The binder covers a patch of helices and adjoining loops on PilT, the twitching motility protein of Salinisphaera. This surface mixes leucine-rich stretches with charged side chains and exposed backbone.

Target sequence: MIIVDTNVIVAGLITHNPAAPTARLLDAVVSGQVRPLLSAALLDEYRAALLRPKIRKLHGLGEAQIDELLARIVHHAMWREPAASGSSAPDKGDNHLWDMLYAEPAATLVTGDLRLLDTPPFEARVVRVQDYDPDPH

Starting nanobody: QVQLVESGGGLVQSGDSLRLSCTASGRSIGVYRVGWYRQAPGKRRELVADISPDGSTNYADSVKGRFTISRDNTKDTVYLQMNSLKPEDTAVYYCNAKNRRVSADYWGKGTQVTVSS

A model of the two together, with the target as the first chain:
């Protein structure tokens, strides 16, 4: 089971290299080869980040195309709405990721955020994308 | 939305060269597969060449060795260098940009290339 942090989705969409670990993971999630855990909070975060003007400039997609992309991810995702865990992430905006990890202790969070990588809650698996993808280029 | 503008078309003689440009405005096309298509009167539109975001290229057999596609993502521009032009290359040339993950498919209005014998 995997939780994909927003920064990984963004990196996968904007890279020009389809062999990059983020691009490969995004492709796998969009195709259903990998089925991520997802919540309303995480989905809202994806949409907000991908529609930021600076990010839109990099991927060149409009709101309708972003909604299409997200719909494909939602179609394959395993939906979870965790209760509040009482645990605080390094950034309070990421508390929903901690709540998910507490609800699904066997899950792995994939992120590029060093603060999340350095301070996982309990013994949760929090890894970089390159450490999740065993098929490098 | 992405707007594509082709330029560089014209009337030339057999054996001449032309360089077509396709410039995007609005948003970056660096993550798009960009292709050149052409349509002669009474014919179906056909792929001439395309270039992937990573720089990989593909060509129709009829243009291999004569045409070269390239991209400059800093200018959001894709080029088609057309050498050794033949009357059979006469067509309206269209630029197209596609994203591999979503139904993002943008077309330019086209530029006329006419090759006289």
């Amino acid at each position: 089971m995997i939780i994909v942090d927003t920064n990984v989705i963004v990196a996968g969409l904007i890279t020009h290299n389809p062999a990059a670990p983020t691009a490969r993971l995004l492709d796998a999630v969009v195709s259903g080869q990998v089925r991520p855990l997802l919540s309303a909070a995480l989905l809202d975060e994806y949409r907000a980040a991908l529609l930021r003007p600076k990010i839109r400039k990099l991927h060149g997609l409009g709101e309708a195309q972003i909604d299409e992309l997200l719909a494909r991810i939602v179609h394959h995702a395993m939906w979870r709405e965790p209760a509040a865990s009482g645990s605080s992430a390094p950034d309070k905006g990421d508390n929903h990721l901690w709540d998910m990890l507490y609800a699904e202790p066997a899950a792995t969070l994939v992120t590029g955020d060093l603060r999340l990588l350095d301070t996982p809650p309990f013994e949760a698996r929090v890894v970089r994308v390159q450490d999740y993808d065993p098929d490098p280029h | 939305q992405v707007q594509l503008v082709e330029s560089g078309g014209g009337l030339v003689q057999s054996g001449d060269s032309l360089r077509l440009s396709c410039t995007a405005s609005g948003r970056s096309i660096g993550v798009y597969r960009v292709g050149w298509y052409r349509q002669a009167p009474g014919k179906r539109r056909e792929l001439v060449a395309d270039i992937s975001p990573d720089g990989s290229t593909n060509y129709a057999d009829s243009v291999k060795g004569r045409f070269t596609i390239s991209r400059d993502n800093t200018k959001d521009t894709v080029y088609l260098q057309m050498n050794s032009l033949k009357p059979e290359d006469t067509a309206v040339y269209y630029c197209n940009a596609k994203n591999r993950r979503v139904s993002a498919d943008y077309w330019g209005k086209g530029t006329q290339v006419t090759v006289s014998s």

Numbering runs sequentially along each chain, with no antibody scheme. All structures and binding outcomes here are computed predictions, and none comes from an assay.

## Variant 1

Per the model, binding after P53->R + V102->K moves sharply downward from the start. Binder P53 rests on target H16, and binder V102 sits among target L61, Q65, E68 and L69. No reliable pose emerges. Lysine may suit those leucines poorly, but either replacement could be responsible.

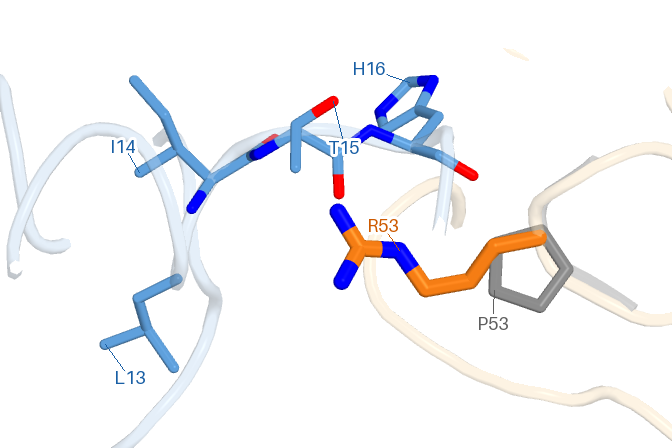
P53->R overlaid on the earlier pose, with the old side chain gray, the new one orange and target L13, I14, T15 and H16 blue. Each close-up shows one of several predicted models, with close polar atoms joined by dashes; some don't hold up in repeat predictions, and the text doesn't count them.

## Variant 2

If N99->L + A104->F is engineered into CDR3, the target is expected to find a much looser partner. Binder N99 lies against target L61, while binder A104 grazes L61 and Q65. The variant cannot be placed with confidence, so crowding by phenylalanine is only a guess.

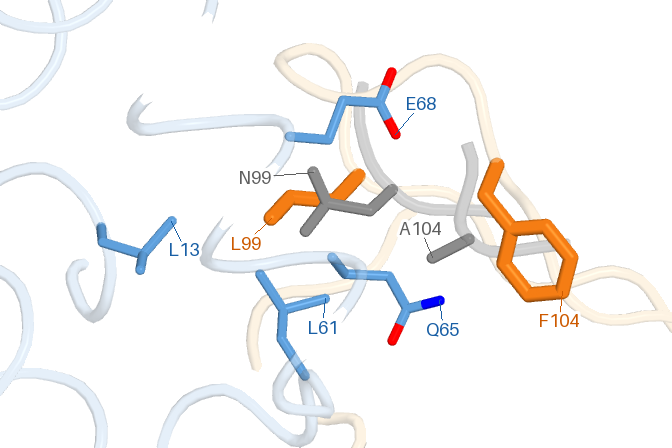
N99->L + A104->F near target L13, L61, Q65 and E68.

## Variant 3

P53->Q / the target: predicted to be strongly unfavorable. Replacing only the CDR2 proline beside target H16 leaves the pose uncertain. Its rigid ring may shape the loop in a way neither glutamine nor arginine can.

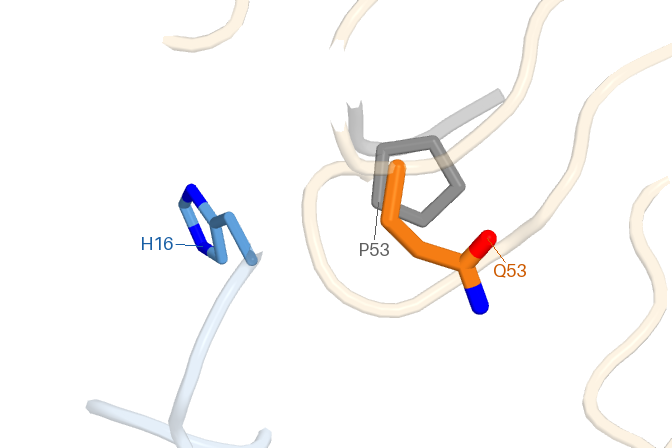
P53->Q beside target H16.

## Variant 4

Modelled binding after S103->Q falls steeply. Binder S103 hydrogen-bonds to target E68 through both backbone and side chain. Glutamine may fit that short-range geometry poorly, though there is no dependable pose to check.

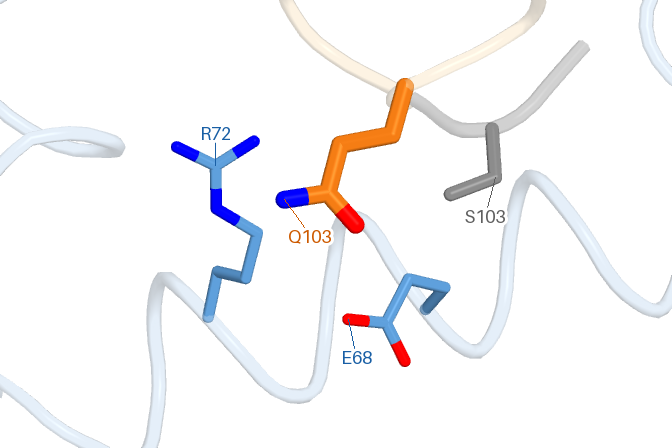
S103->Q with target E68 and R72.

## Variant 5

With S28->H + R100->V + V102->E built in, the target meets a far looser predicted partner. Binder S28 pairs backbones with target K57, and binder R100 forms a salt bridge with target D27. The new pose is unresolved, but valine cannot keep that bridge, and glutamate would bring like charge near target E68.

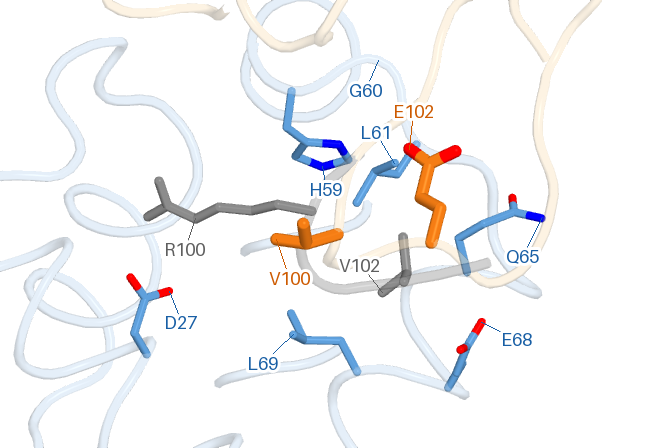
R100->V + V102->E overlaid on the earlier pose, near target D27, L61, Q65 and E68.

## Variant 6

R27->K + R101->T / the target: computed as unfavorable. Binder R101 reaches the backbone of target G12 and A23, lies against L26 and L69, and pairs with D27. Threonine is probably too short for this, while lysine retains a positive charge near target R56. No trustworthy pose shows what either does.

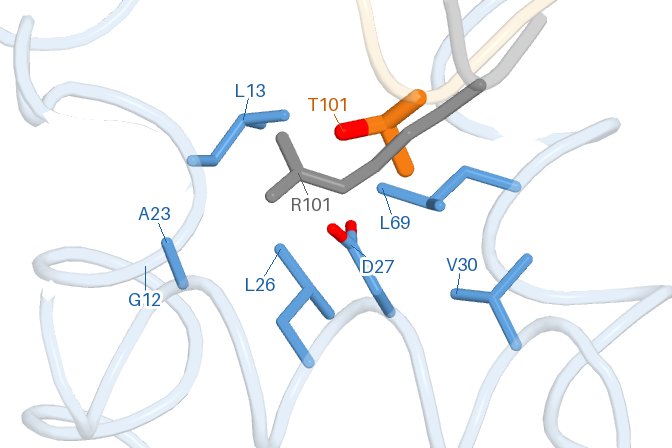
R101->T among target G12, A23, L26, D27 and L69.

## Variant 7

Per the model, binding after R27->T moves sharply upward. In CDR1, arginine leans on target G60 but sits close to the similarly charged R56. Threonine hydrogen-bonds to the G60 backbone and plausibly relieves that repulsion. Binder S28 gains a bond to target H16, and binder V2 takes over from Y32 against target G60. This becomes the working design.

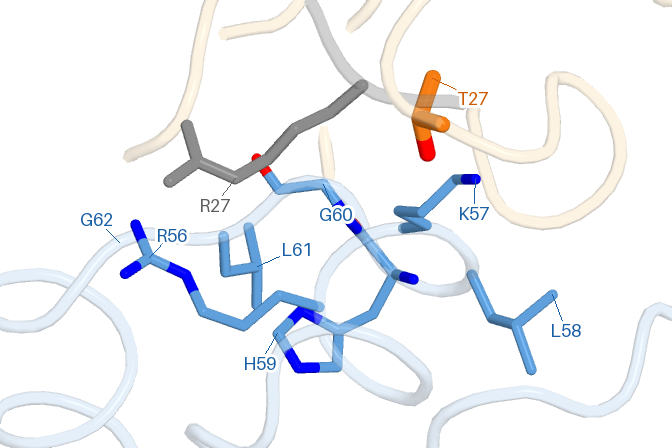
R27->T along target residues R56 to G62.

## Variant 8

If V31->N is introduced, the target is predicted to find a looser partner. Valine's packing on target I14 gives way to hydrogen bonds with the L13 and I14 backbone and contact with H16. The binder's recently gained V2 and S28 contacts disappear, which may outweigh the new bonds.

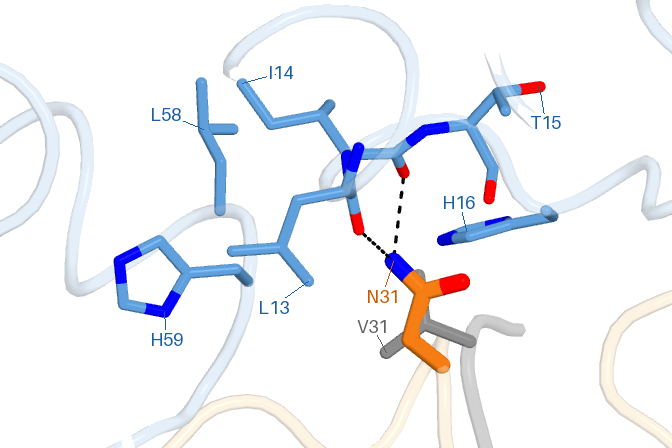
V31->N beside target L13, I14 and H16.

## Variant 9

S28->T + N99->M / the target: modelled as unfavorable. Methionine makes fuller contact with target L61. Threonine keeps serine's backbone pairing with target L58 but loses its packing there and its bond to H16. The bond from binder T27 to target G60 also goes, suggesting that the cost lies in CDR1.

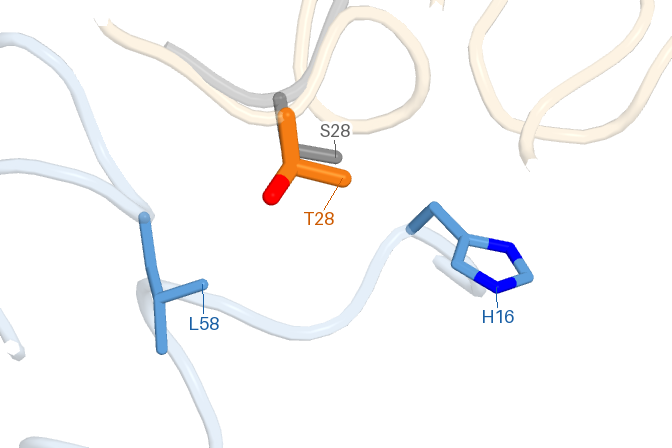
S28->T with target H16 and L58.

## Variant 10

Computed binding after N99->H moves neither up nor down to any clear extent. Histidine settles against target L61, which asparagine now only brushes, but that contact apparently adds little. The working design stands.

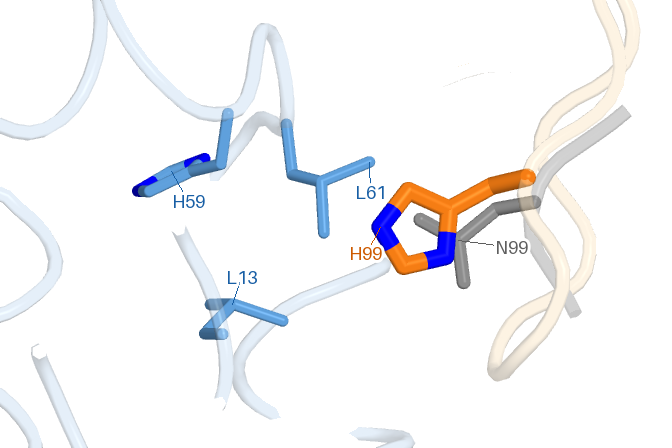
N99->H near target L13, H59 and L61.

## Variant 11

Engineering in G26->W + S28->Q + V31->W is expected to give the target a much looser partner. Binder G26 skims target R56, K57 and G60, binder S28 bonds to target H16 and L58, and binder V31 touches target I14. Three larger side chains may overfill this space, although no convincing pose is found.

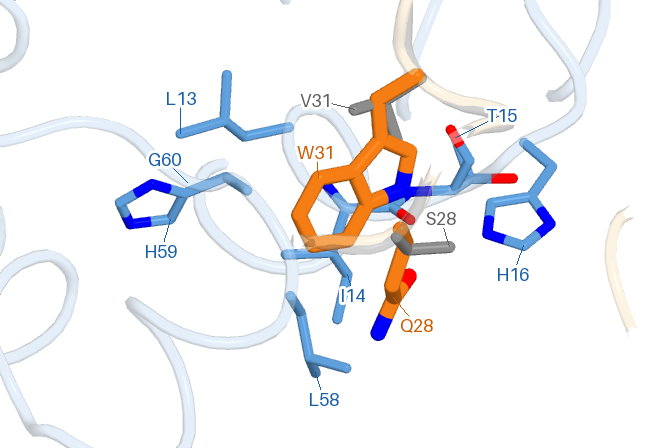
S28->Q + V31->W overlaid on the earlier pose, near target I14, H16 and L58.

## Variant 12

G26->D + N99->H + R101->W / the target: predicted to be favorable. Tryptophan trades arginine's salt bridge with target D27 for a hydrogen bond and spreads over G12, L13, A23, L26 and V30. Histidine meets target L61, while aspartate makes only glancing contact with K57 and L58. A broad ring on this nonpolar patch is a plausible source of the gain, but it is not tested alone, and CDR1 contacts shift too. All three replacements carry forward.

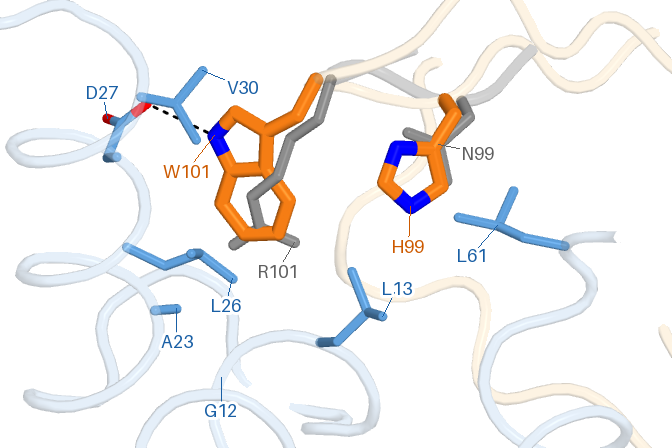
N99->H + R101->W among target L13, L26, D27, V30 and L61.

## Variant 13

Per the model, binding after V31->N + R100->K moves upward. Binder V31 has already lost its hold on target I14, and asparagine now bonds to the G12 and L13 backbone. Lysine keeps the salt bridge to target D27 but drops arginine's bond to P18. The contrast with variant 8 may reflect the changed surroundings or the lysine. Both replacements join the working design.

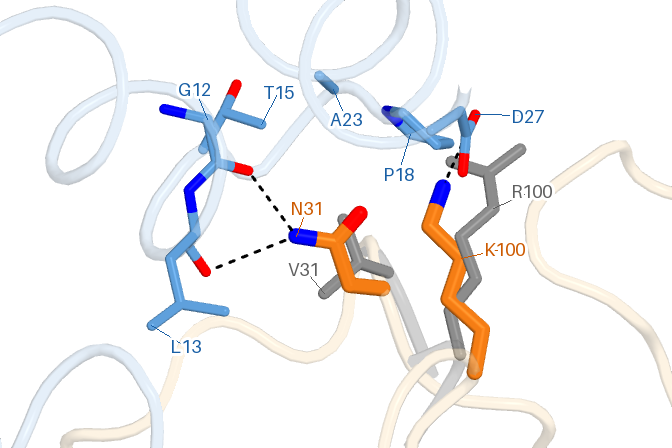
V31->N + R100->K with target G12, L13, P18 and D27.

## Variant 14

If V102->T is added, the target is expected to find an essentially unchanged partner. Valine contacts target L61, Q65, E68 and L69, whereas the similarly sized threonine retains only Q65. The contacts do not explain this tolerance. Valine stays.

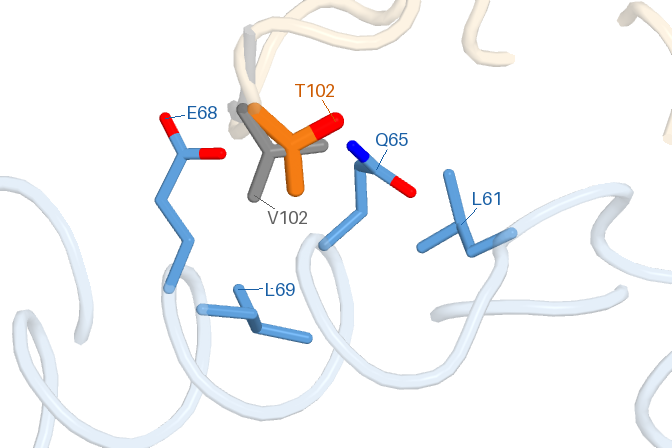
V102->T among target L61, Q65, E68 and L69.

## Variant 15

N31->V + W101->Y + S103->T / the target: computed as strongly unfavorable. Tyrosine preserves tryptophan's contacts, and threonine keeps both bonds to target E68. Valine exchanges the bonds to target G12 and L13 for packing on I14 and H16, while binder S28 lets go of those last two residues. That points tentatively to CDR1, without isolating a cause.

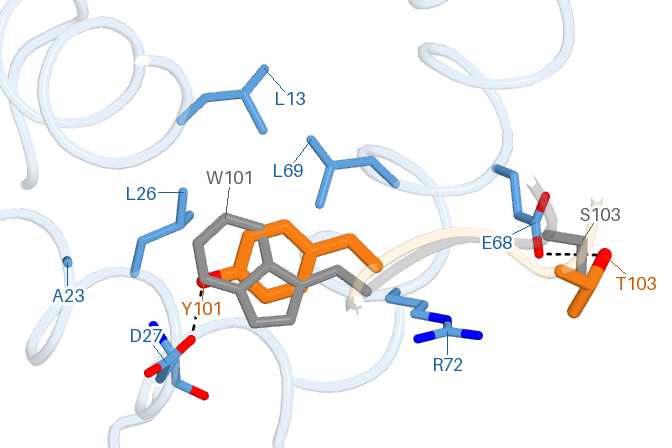
W101->Y + S103->T near target L26, D27, E68 and R72.

## Variant 16

Modelled binding after S103->K stays roughly level with the working design. Lysine keeps the backbone bond to target E68 and lies against that residue, perhaps offsetting the lost hydroxyl bond. No salt bridge appears, and serine is retained.

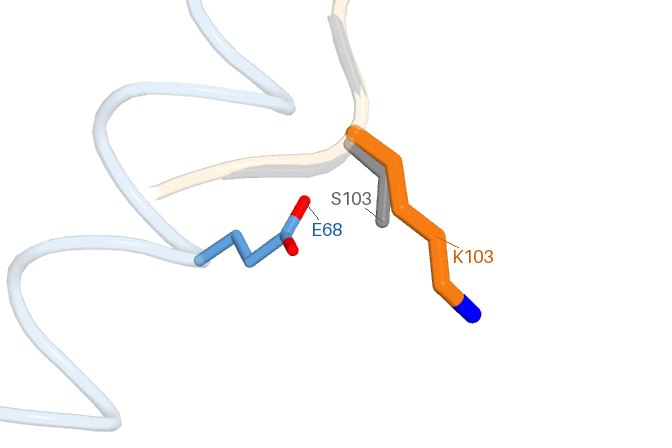
S103->K beside target E68.

## The resulting design

Variant 13 is the best overall, with predicted binding far better than the start and a confidently modelled interface. It carries G26->D + R27->T + V31->N + N99->H + R100->K + R101->W.

Final sequence: QVQLVESGGGLVQSGDSLRLSCTASDTSIGNYRVGWYRQAPGKRRELVADISPDGSTNYADSVKGRFTISRDNTKDTVYLQMNSLKPEDTAVYYCNAKHKWVSADYWGKGTQVTVSS

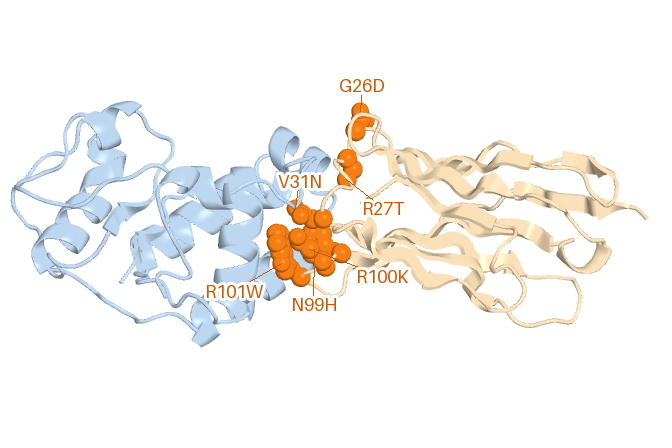
The whole final complex, with the target pale blue, the binder pale orange and side chains that differ from the start as orange spheres.

## What this surface favors

In the binder's CDR3, the predictions favor a positive charge at 100 facing target D27, and tryptophan at 101 covering target L13, L26, V30 and L69. Binder 102 accepts compact valine or threonine, and binder 99 accepts asparagine or histidine. At binder 103, serine and lysine both preserve the backbone bond to target E68.

In CDR1, the clearest predicted gain comes from small, neutral threonine at 27. The predictions also favor serine at 28, bonding to target H16 and L58, and, in the final setting, asparagine at 31 reaching the target backbone. Proline remains preferred at 53 in CDR2.

The predictions argue against glutamine at binder 53 or 103 and against positive charge near target R56. Less firmly, because those replacements come in combinations, they disfavor a bulkier CDR1, a charge at 102 and short side chains at 100 or 101.